Student: What is the target?

Tutor: A PqqD family protein from Candidatus Thiomargarita nelsonii, possibly just one domain of it. The site spans two helical stretches, the loop after the second, and some nearby strand residues.

Student: The target sequence is: MKTNKPSRKSDILLQEIGNEVFLYDPSKGNLHVLNPTAILVWNQCDGEHTLTEIEENLRENFQVADEIELHSDVIEIVQNFTELGVLSNNEVING

The starting antibody Fv is: VH: EVQLVESGGGLVQPGGSLRLSCAASGFNFFSYAMSWVRQAPGKGLEWVSVIYINGNTNYADSVKGRFTISRHNSKNTLYLQMNSLRAEDTAVYYCARGLRRNSVWGQGTTVTVSS VL: DIVMTQSPSFLSASVGDRVTITCRASQGNSKKLAWYQQKPGKAPKLLIYAADKLHSGVPSRFSGSGSGTEFTLTISSLQPEDFATYYCQQSYSSQQTTFGQGTKLEIK

Co-folded model of the target and the binder:
């Protein structure tokens, strides 16, 4: 598995409606509700940040005790974005 | 373009109150912690307060109990309510994105506390 | 709490010089250190974060190093636009941050 820099598809919109935040995929017509952690991860999925850097950004913007482990949470969120089809394809070709 | 623009500074007497605003544009405001940092004339930078995305706050000891940071996400606006102002609160007040990695700063608004 | 001490407080140098500014923390074990440049009448600009990572758009003549209690900012070949005041910033906890007192870099 390669360390990658996840990148959102350019046509996916982040919208606030009422007190909730959504990803809107106009090609599929889907809406996906994001919690605050997922919003921060999404904003860092610009092709320029590693998963470790995304975790550091979470710690900058949330009041999180240093002993709380976030790495697996970041991986899970990015995997969920991949499953939703909202990220550009980043296949790992490695033996 | 990513921007922060402060307003609301001015001249105020000791014991008075003032409310600063910081208008954000060009980024998803609701996704970032926001800070106030001040700089007294001829002095260095002093962190004042932070508000996190979940609404939790923290303050420098010098302003606790007198200053209140708040945000209005749908207006992309950060606020600092300053009460019981003292001469030593005289400074340029900057809003900045983040807590300890301040990548975006406003140009500041000047608060002068004088008789 | 953490006290940040910069040295020197004042530095005079010529264009083309290599300069080094040191930031010393009263407590160590963190690379959560940033460096800022501030010109008179202007807001600070982020140069370095995480002790040694160059912020986007910052010239490569700027570099940072260090860990624990001692951190340095180096300008490898001083340019006319680099005359400014420099601040370090460290956060030992996730809740607060502290700036150093500043280093003023002037033309010799």
């Amino acid at each position: 598995m390669k360390t990658n820099k996840p990148s959102r598809k350019s046509d996916i919109l982040l919208q606030e409606i009422g007190n909730e935040v959504f990803l809107y995929d106009p090609s599929k017509g889907n809406l996906h509700v994001l919690n605050p952690t997922a919003i921060l991860v999404w904003n860092q999925c610009d092709g320029e940040h590693t998963l470790t850097e995304i975790e550091e950004n979470l710690r900058e913007n949330f009041q999180v005790a240093d002993e709380i482990e976030l790495h697996s949470d970041v991986i899970e969120i990015v995997q969920n974005f991949t499953e939703l089809g909202v990220l550009s394809n980043n296949e790992v070709i490695n033996g | 373009e990513v921007q922060l623009v402060e307003s609301g500074g001015g001249l105020v007497q000791p014991g008075g109150s003032l409310r600063l605003s910081c208008a954000a544009s060009g980024f998803n405001f609701f996704s970032y912690a926001m800070s106030w940092v001040r700089q007294a004339p001829g002095k260095g930078l002093e962190w004042v307060s932070v508000i996190y995305i979940n609404g939790n706050t923290n303050y420098a000891d010098s302003v606790k109990g007198r200053f209140t940071i708040s945000r209005h996400n749908s207006k992309n606006t950060l606020y600092l309510q300053m009460n019981s102002l003292r001469a030593e609160d005289t400074a340029v007040y900057y809003c900045a994105r983040g807590l300890r990695r301040n990548s975006v700063w406003g140009q500041g608004t000047t608060v002068t506390v004088s008789s | 709490d953490i006290v940040m001490t910069q040295s020197p407080s004042f530095l005079s140098a010529s264009v083309g010089d290599r300069v080094t500014i040191t930031c010393r923390a009263s407590q160590g074990n963190s690379k959560k250190l940033a460096w800022y440049q501030q010109k008179p009448g202007k807001a600070p600009k982020l140069l370095i974060y995480a002790a040694d990572k160059l912020h986007s758009g910052v010239p490569s003549r700027f570099s940072g190093s260090g860990s624990g209690t001692e951190f340095t900012l180096t300008i490898s070949s001083l340019q006319p636009e680099d005359f400014a005041t420099y601040y370090c910033q460290q956060s030992y906890s996730s809740q607060q941050t502290t700036f150093g007192q500043g280093t003023k870099l002037e033309i010799k």

How do they meet?

Tutor: All structures and binding effects here are inferred by computation, not observed. With each chain numbered sequentially, the heavy loops lie along target Arg59 to Gln63 and reach Val21 and Ile39. The light chain forms salt bridges with target Glu53 and Asp66.

Student: What does heavy Tyr52→Gln do?

Tutor: Predicted binding is far weaker. The tyrosine rests against target Phe62 and Gln63, whereas the variant has no reliable pose. Losing the broad aromatic surface is a plausible cause. We keep the starting design as the working design.

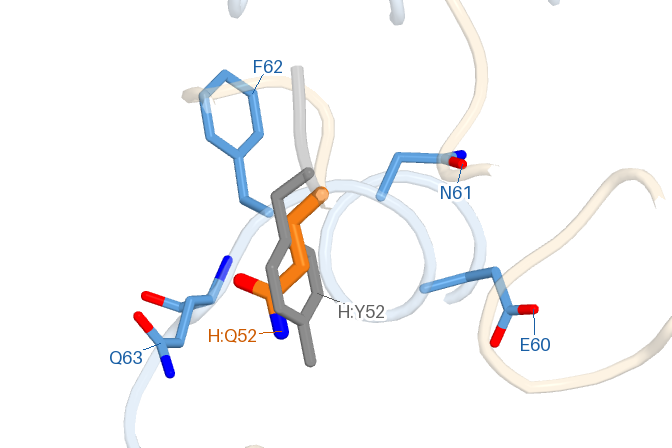
Heavy Tyr52→Gln laid onto the earlier pose near target Phe62 and Gln63, with the old side chain gray, the new one orange and target residues blue. Dashes in these pictures mark polar contacts in a single prediction; the text goes by what most predictions agree on, which may be fewer bonds.

Student: And heavy Ala33→Ile?

Tutor: It underperforms badly in silico. The alanine sits against target Asn61 and hydrogen-bonds to it through its backbone. The variant cannot be placed with confidence, perhaps because a branched side chain crowds this close approach. Alanine stays.

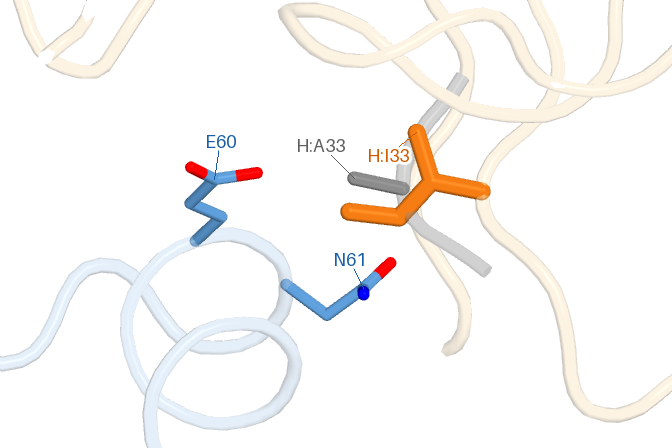
Heavy Ala33→Ile beside target Glu60 and Asn61.

Student: What about light Lys32→Asn?

Tutor: Predicted affinity is about unchanged. The lysine's salt bridge with target Asp66 disappears, and asparagine finds no lasting partner. Heavy Arg100 also loses its hydrogen bond to the target's Arg59 backbone. Both contacts seem dispensable here, but with no gain the edit is not kept.

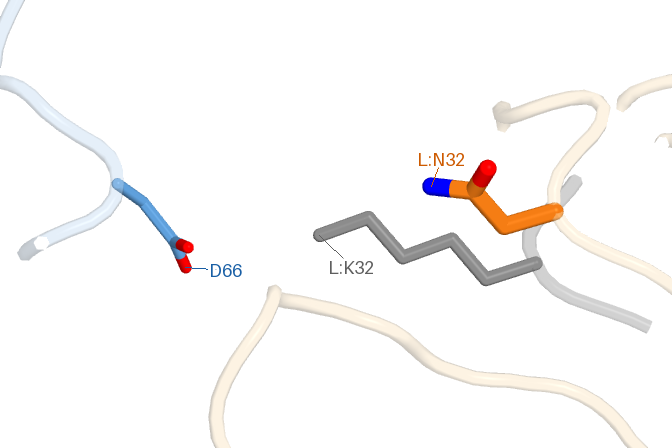
Light Lys32→Asn near target Asp66.

Student: How does heavy Ser31→Ile + heavy Tyr52→Trp fare?

Tutor: It is predicted to bind better and becomes the working design. Where serine only grazes the target, isoleucine settles against Ile39, Leu40 and Asn43, a largely nonpolar helical patch. Tryptophan extends the ring's coverage from target Phe62 and Gln63 to Glu60 and Asn61. Heavy Asn58 also gains a hydrogen bond to Gln63, while light Gln95 leaves that residue. Either edit, or both, could explain the gain.

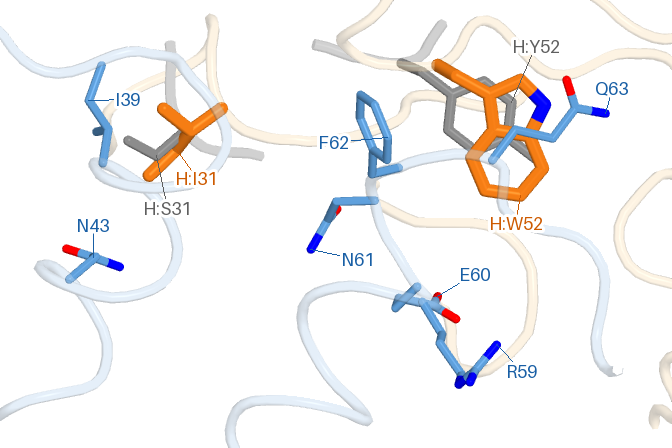
Heavy Ser31→Ile + heavy Tyr52→Trp with target Ile39, Asn43 and Arg59 to Gln63.

Student: What happens with heavy Tyr32→Arg + heavy Arg101→Phe?

Tutor: Predicted affinity falls sharply, so neither is kept. Arg32 adds a hydrogen bond to target Asn61, which the tyrosine only brushes. Phe101 retains the arginine's backbone hydrogen bond and contact with target Glu60. These contacts don't explain the fall, though removing a positive charge beside an acidic helix may contribute.

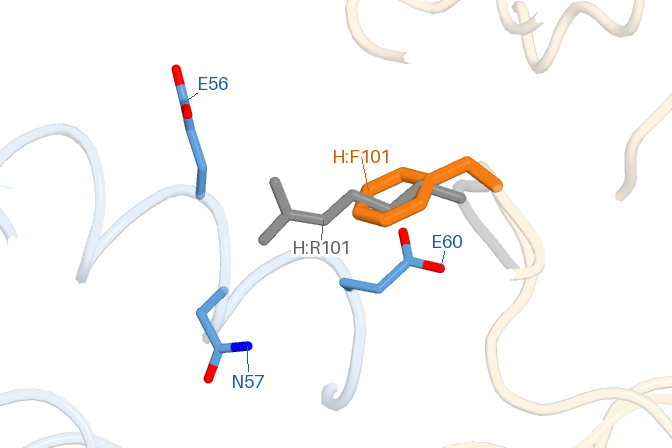
Heavy Arg101→Phe near target Glu56, Asn57 and Glu60.

Student: And heavy Asn58→Asp + heavy Gly98→Asp?

Tutor: This pair is predicted to bind much worse and is dropped. In the working design, Asn58 hydrogen-bonds to target Gln63 and Gly98 lies just within reach of target Glu60. The variant has no trustworthy pose. Charge repulsion from Glu60, crowding at 98 or losing the amide at 58 could each be responsible.

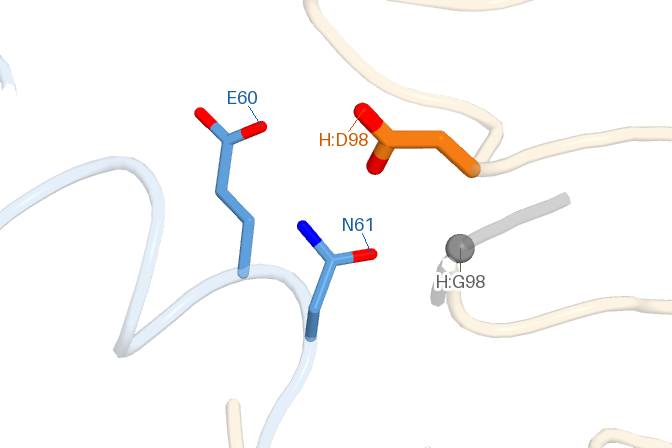
Heavy Gly98→Asp beside target Glu60 and Asn61.

Student: What does heavy Asn54→Gln do?

Tutor: It outperforms the working design in silico and replaces it. Asparagine contacts target Phe62. Glutamine keeps that contact, also lies against target Gln63, and hydrogen-bonds to its backbone. One extra methylene apparently brings the amide within reach.

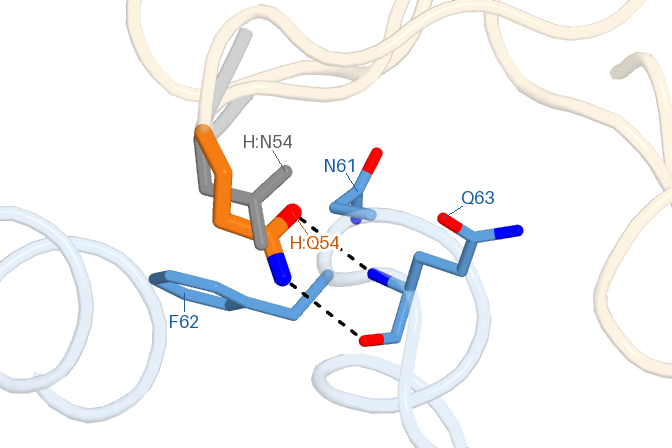
Heavy Asn54→Gln with target Asn61, Phe62 and Gln63.

Student: What about heavy Tyr32→Ala + heavy Asn56→Phe?

Tutor: Predicted binding stays about level, and we keep neither edit. Position 32 only skims target Asn61 with either side chain. Phe56 still leans on target Gln63 but cannot make asparagine's hydrogen bond. That bond and the ring at 32 look expendable, although opposing effects might cancel.

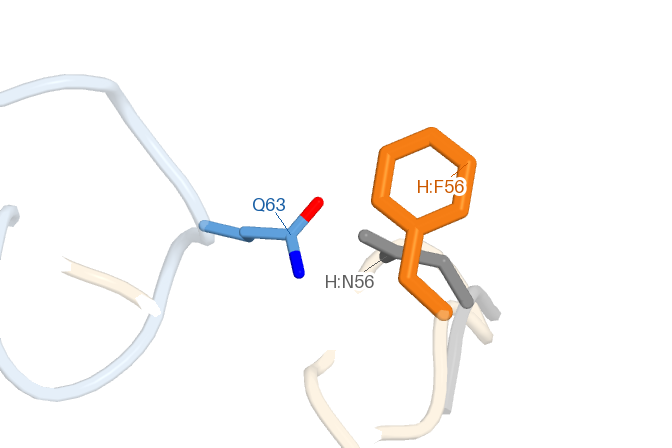
Heavy Asn56→Phe beside target Gln63.

Student: How does heavy Ile31→His + heavy Trp52→Asn fare?

Tutor: It falls far behind in silico and is discarded. Ile31 covers target Ile39 and Leu40, and Trp52 covers target Asn61 to Gln63. With more polar residues at both positions, no dependable pose emerges. Lost nonpolar contact is a likely reason, but this pair cannot apportion the blame.

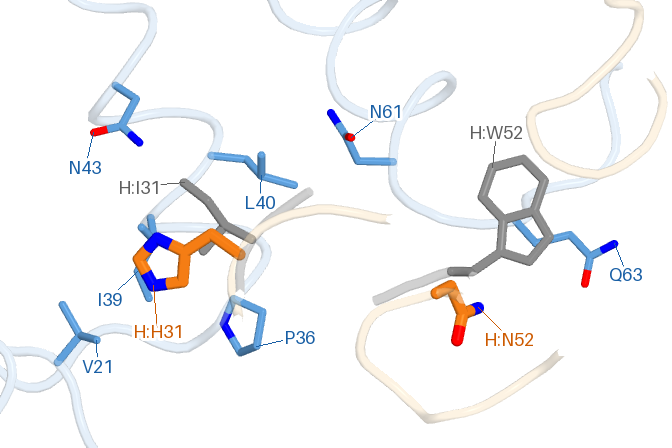
Heavy Ile31→His + heavy Trp52→Asn laid onto the earlier pose near target Ile39, Leu40, Asn61 and Gln63.

Student: And heavy Phe30→Arg + heavy Ile53→Val + light His55→Arg?

Tutor: Predicted affinity rises, and all three enter the working design. Phe30 touches target Val21 and Ile39; arginine gives up Ile39, keeps Val21 and forms a salt bridge with target Glu16. Val53 preserves isoleucine's contacts with target Asn61 and Phe62, including a backbone-to-backbone hydrogen bond with Asn61. Light 55 has no persistent target contact either way, and heavy Ile31 regains target Asn43. The salt bridge is an appealing explanation, but it is not isolated.

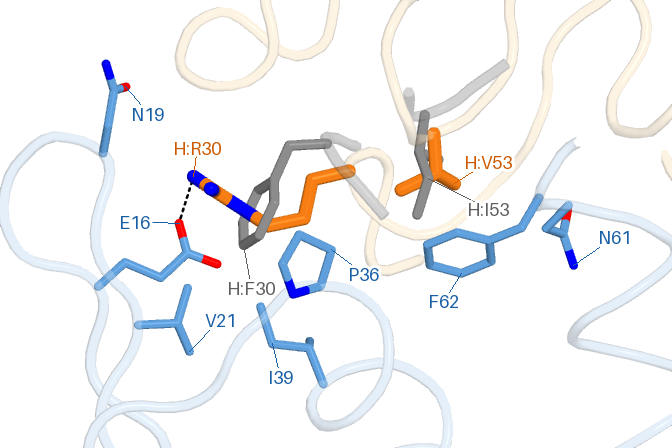
Heavy Phe30→Arg + heavy Ile53→Val with target Glu16, Val21, Ile39, Asn61 and Phe62.

Student: What happens with heavy Arg101→Lys?

Tutor: There is little change in predicted binding, so arginine stays. It lies against target Glu60 and bonds to it through its backbone, while lysine only grazes target Glu53 and Glu60. Light Ser94 gains contact with target Gln63. Keeping the positive charge may matter more than the exact contacts.

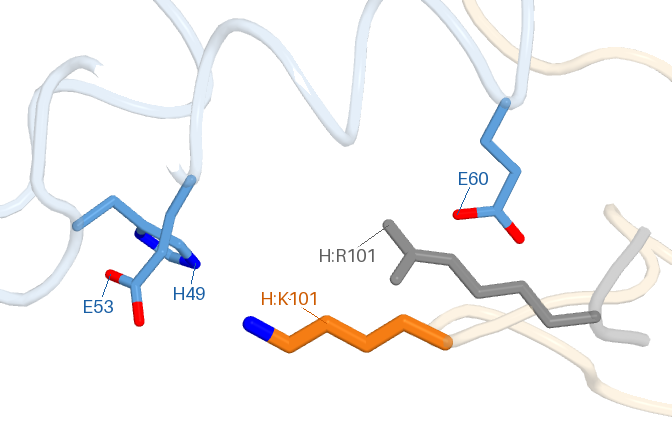
Heavy Arg101→Lys near target His49, Glu53 and Glu60, with the old binder laid onto the new pose.

Student: What about heavy Gly98→Arg?

Tutor: Predicted binding is weaker, and glycine remains. Glycine hardly reaches target Glu60, and arginine only brushes Glu60 and Asn61, forming no salt bridge. Variants with either charge here have now lost ground, so the loop may need glycine's small size or flexibility.

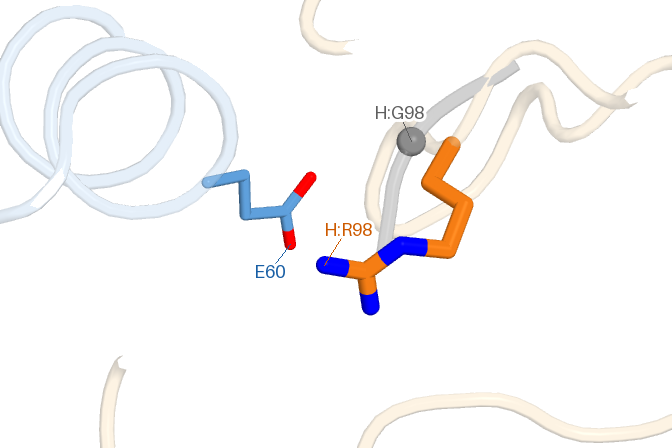
Heavy Gly98→Arg near target Glu60.

Student: And heavy Trp52→Asn on its own?

Tutor: Predicted affinity falls steeply, so tryptophan stays. Asparagine hydrogen-bonds to the target's Phe62 backbone and touches Gln63, but loses the ring's packing against Asn61 and Phe62. Heavy Gln54, Asn56 and Asn58 all lose their hydrogen bonds to target Gln63. The ring seems to position the whole loop, and a new polar contact does not compensate.

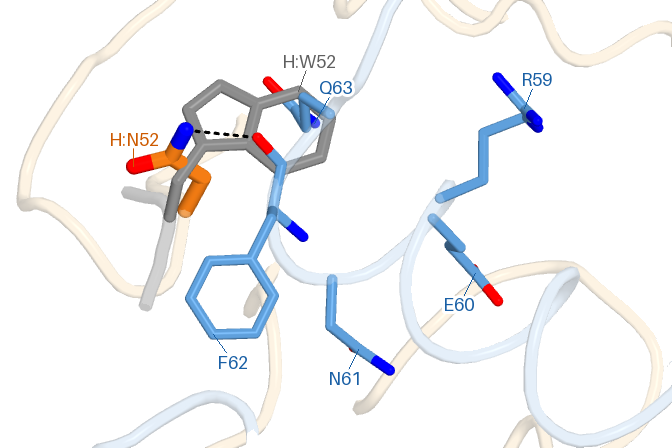
Heavy Trp52→Asn beside target Arg59 to Gln63.

Student: What does heavy Asn28→Ile do?

Tutor: The variant is predicted to bind better and becomes the working design. Asparagine is only loosely near target Leu14, Ile39 and Asn43, whereas isoleucine fits against Asn43. Heavy Arg30 also gains a hydrogen bond to the target's Asn19 backbone. A nonpolar side chain may seat this loop more snugly.

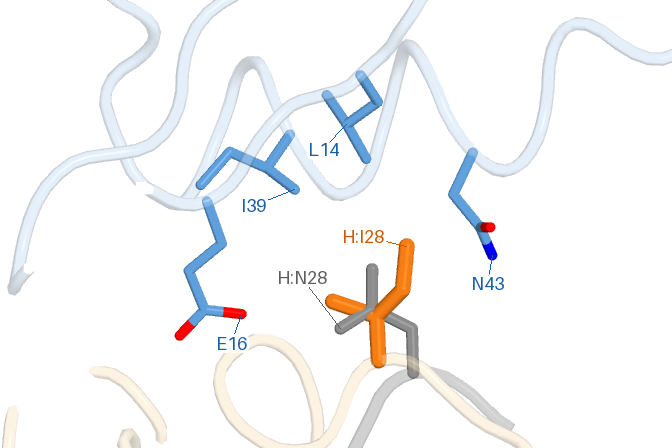
Heavy Asn28→Ile with target Leu14, Glu16, Ile39 and Asn43.

Student: How does heavy Trp52→Tyr + light Ser93→Asp fare?

Tutor: It underperforms in silico and is set aside. Tyrosine keeps target Asn61 and Gln63 but loses Phe62, and heavy Gln54 lets go of Gln63. Light Ser93 hydrogen-bonds to target Asp66 and the Val64 backbone. Aspartate instead touches target Ala65 and bonds to the Asp66 backbone, placing its negative charge near Asp66 and Glu67. The smaller ring, repulsion or both may outweigh gains elsewhere, such as a salt bridge from heavy Arg100 to target Glu56.

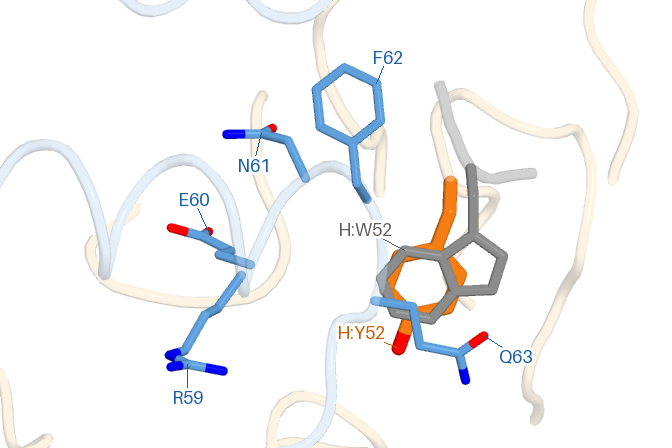
Heavy Trp52→Tyr beside target Arg59 to Gln63.

Student: And heavy Val53→Ser + heavy Leu99→Asn + heavy Arg100→His?

Tutor: Predicted binding weakens, and none is kept. Ser53 retains the backbone bond to target Asn61 and the contact with Phe62, but no longer nestles against Asn61. Position 99 stays marginal to target Glu60. His100 still touches Glu60 but loses arginine's backbone hydrogen bond, and heavy Arg101 loses a salt bridge with target Glu53. Less packing and less positive charge could both matter.

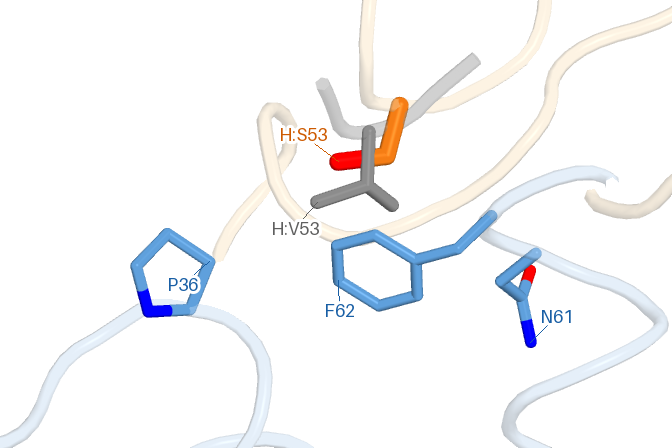
Heavy Val53→Ser with target Pro36, Asn61 and Phe62.

Student: Which design is best overall?

Tutor: The working design, which has a confidently modelled interface and far stronger predicted binding than the start. It carries heavy Asn28→Ile + Phe30→Arg + Ser31→Ile + Tyr52→Trp + Ile53→Val + Asn54→Gln, and light His55→Arg.

Its sequence is: VH: EVQLVESGGGLVQPGGSLRLSCAASGFIFRIYAMSWVRQAPGKGLEWVSVIWVQGNTNYADSVKGRFTISRHNSKNTLYLQMNSLRAEDTAVYYCARGLRRNSVWGQGTTVTVSS VL: DIVMTQSPSFLSASVGDRVTITCRASQGNSKKLAWYQQKPGKAPKLLIYAADKLRSGVPSRFSGSGSGTEFTLTISSLQPEDFATYYCQQSYSSQQTTFGQGTKLEIK

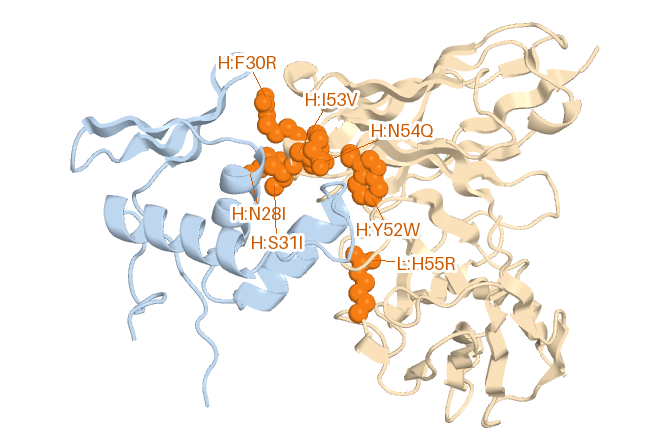
The whole final complex, with the target pale blue, the binder pale orange and side chains that differ from the start as orange spheres.

Student: So what does this target want from a binder?

Tutor: The predictions favor a close grip on target Glu60 to Gln63. That means a large aromatic at heavy 52, preferably tryptophan, a small alanine at heavy 33, and valine or isoleucine at heavy 53. Glutamine at heavy 54 reaches the target's Gln63 backbone, with amides at heavy 56 and 58 bonding alongside.

They also favor isoleucines at heavy 28 and 31 against the helix bearing target Ile39, Leu40 and Asn43. Positive residues appear to suit the acidic surroundings, with heavy Arg30 at target Glu16, heavy Arg100 at Glu60, and arginine or lysine at heavy 101 near Glu53. Several of these preferences rest on combined edits and are less certain.

The predictions argue against smaller polar residues at heavy 52, bulk at heavy 33 and replacing heavy Gly98. More tentatively, they disfavor new negative charge near target Glu60 or Asp66.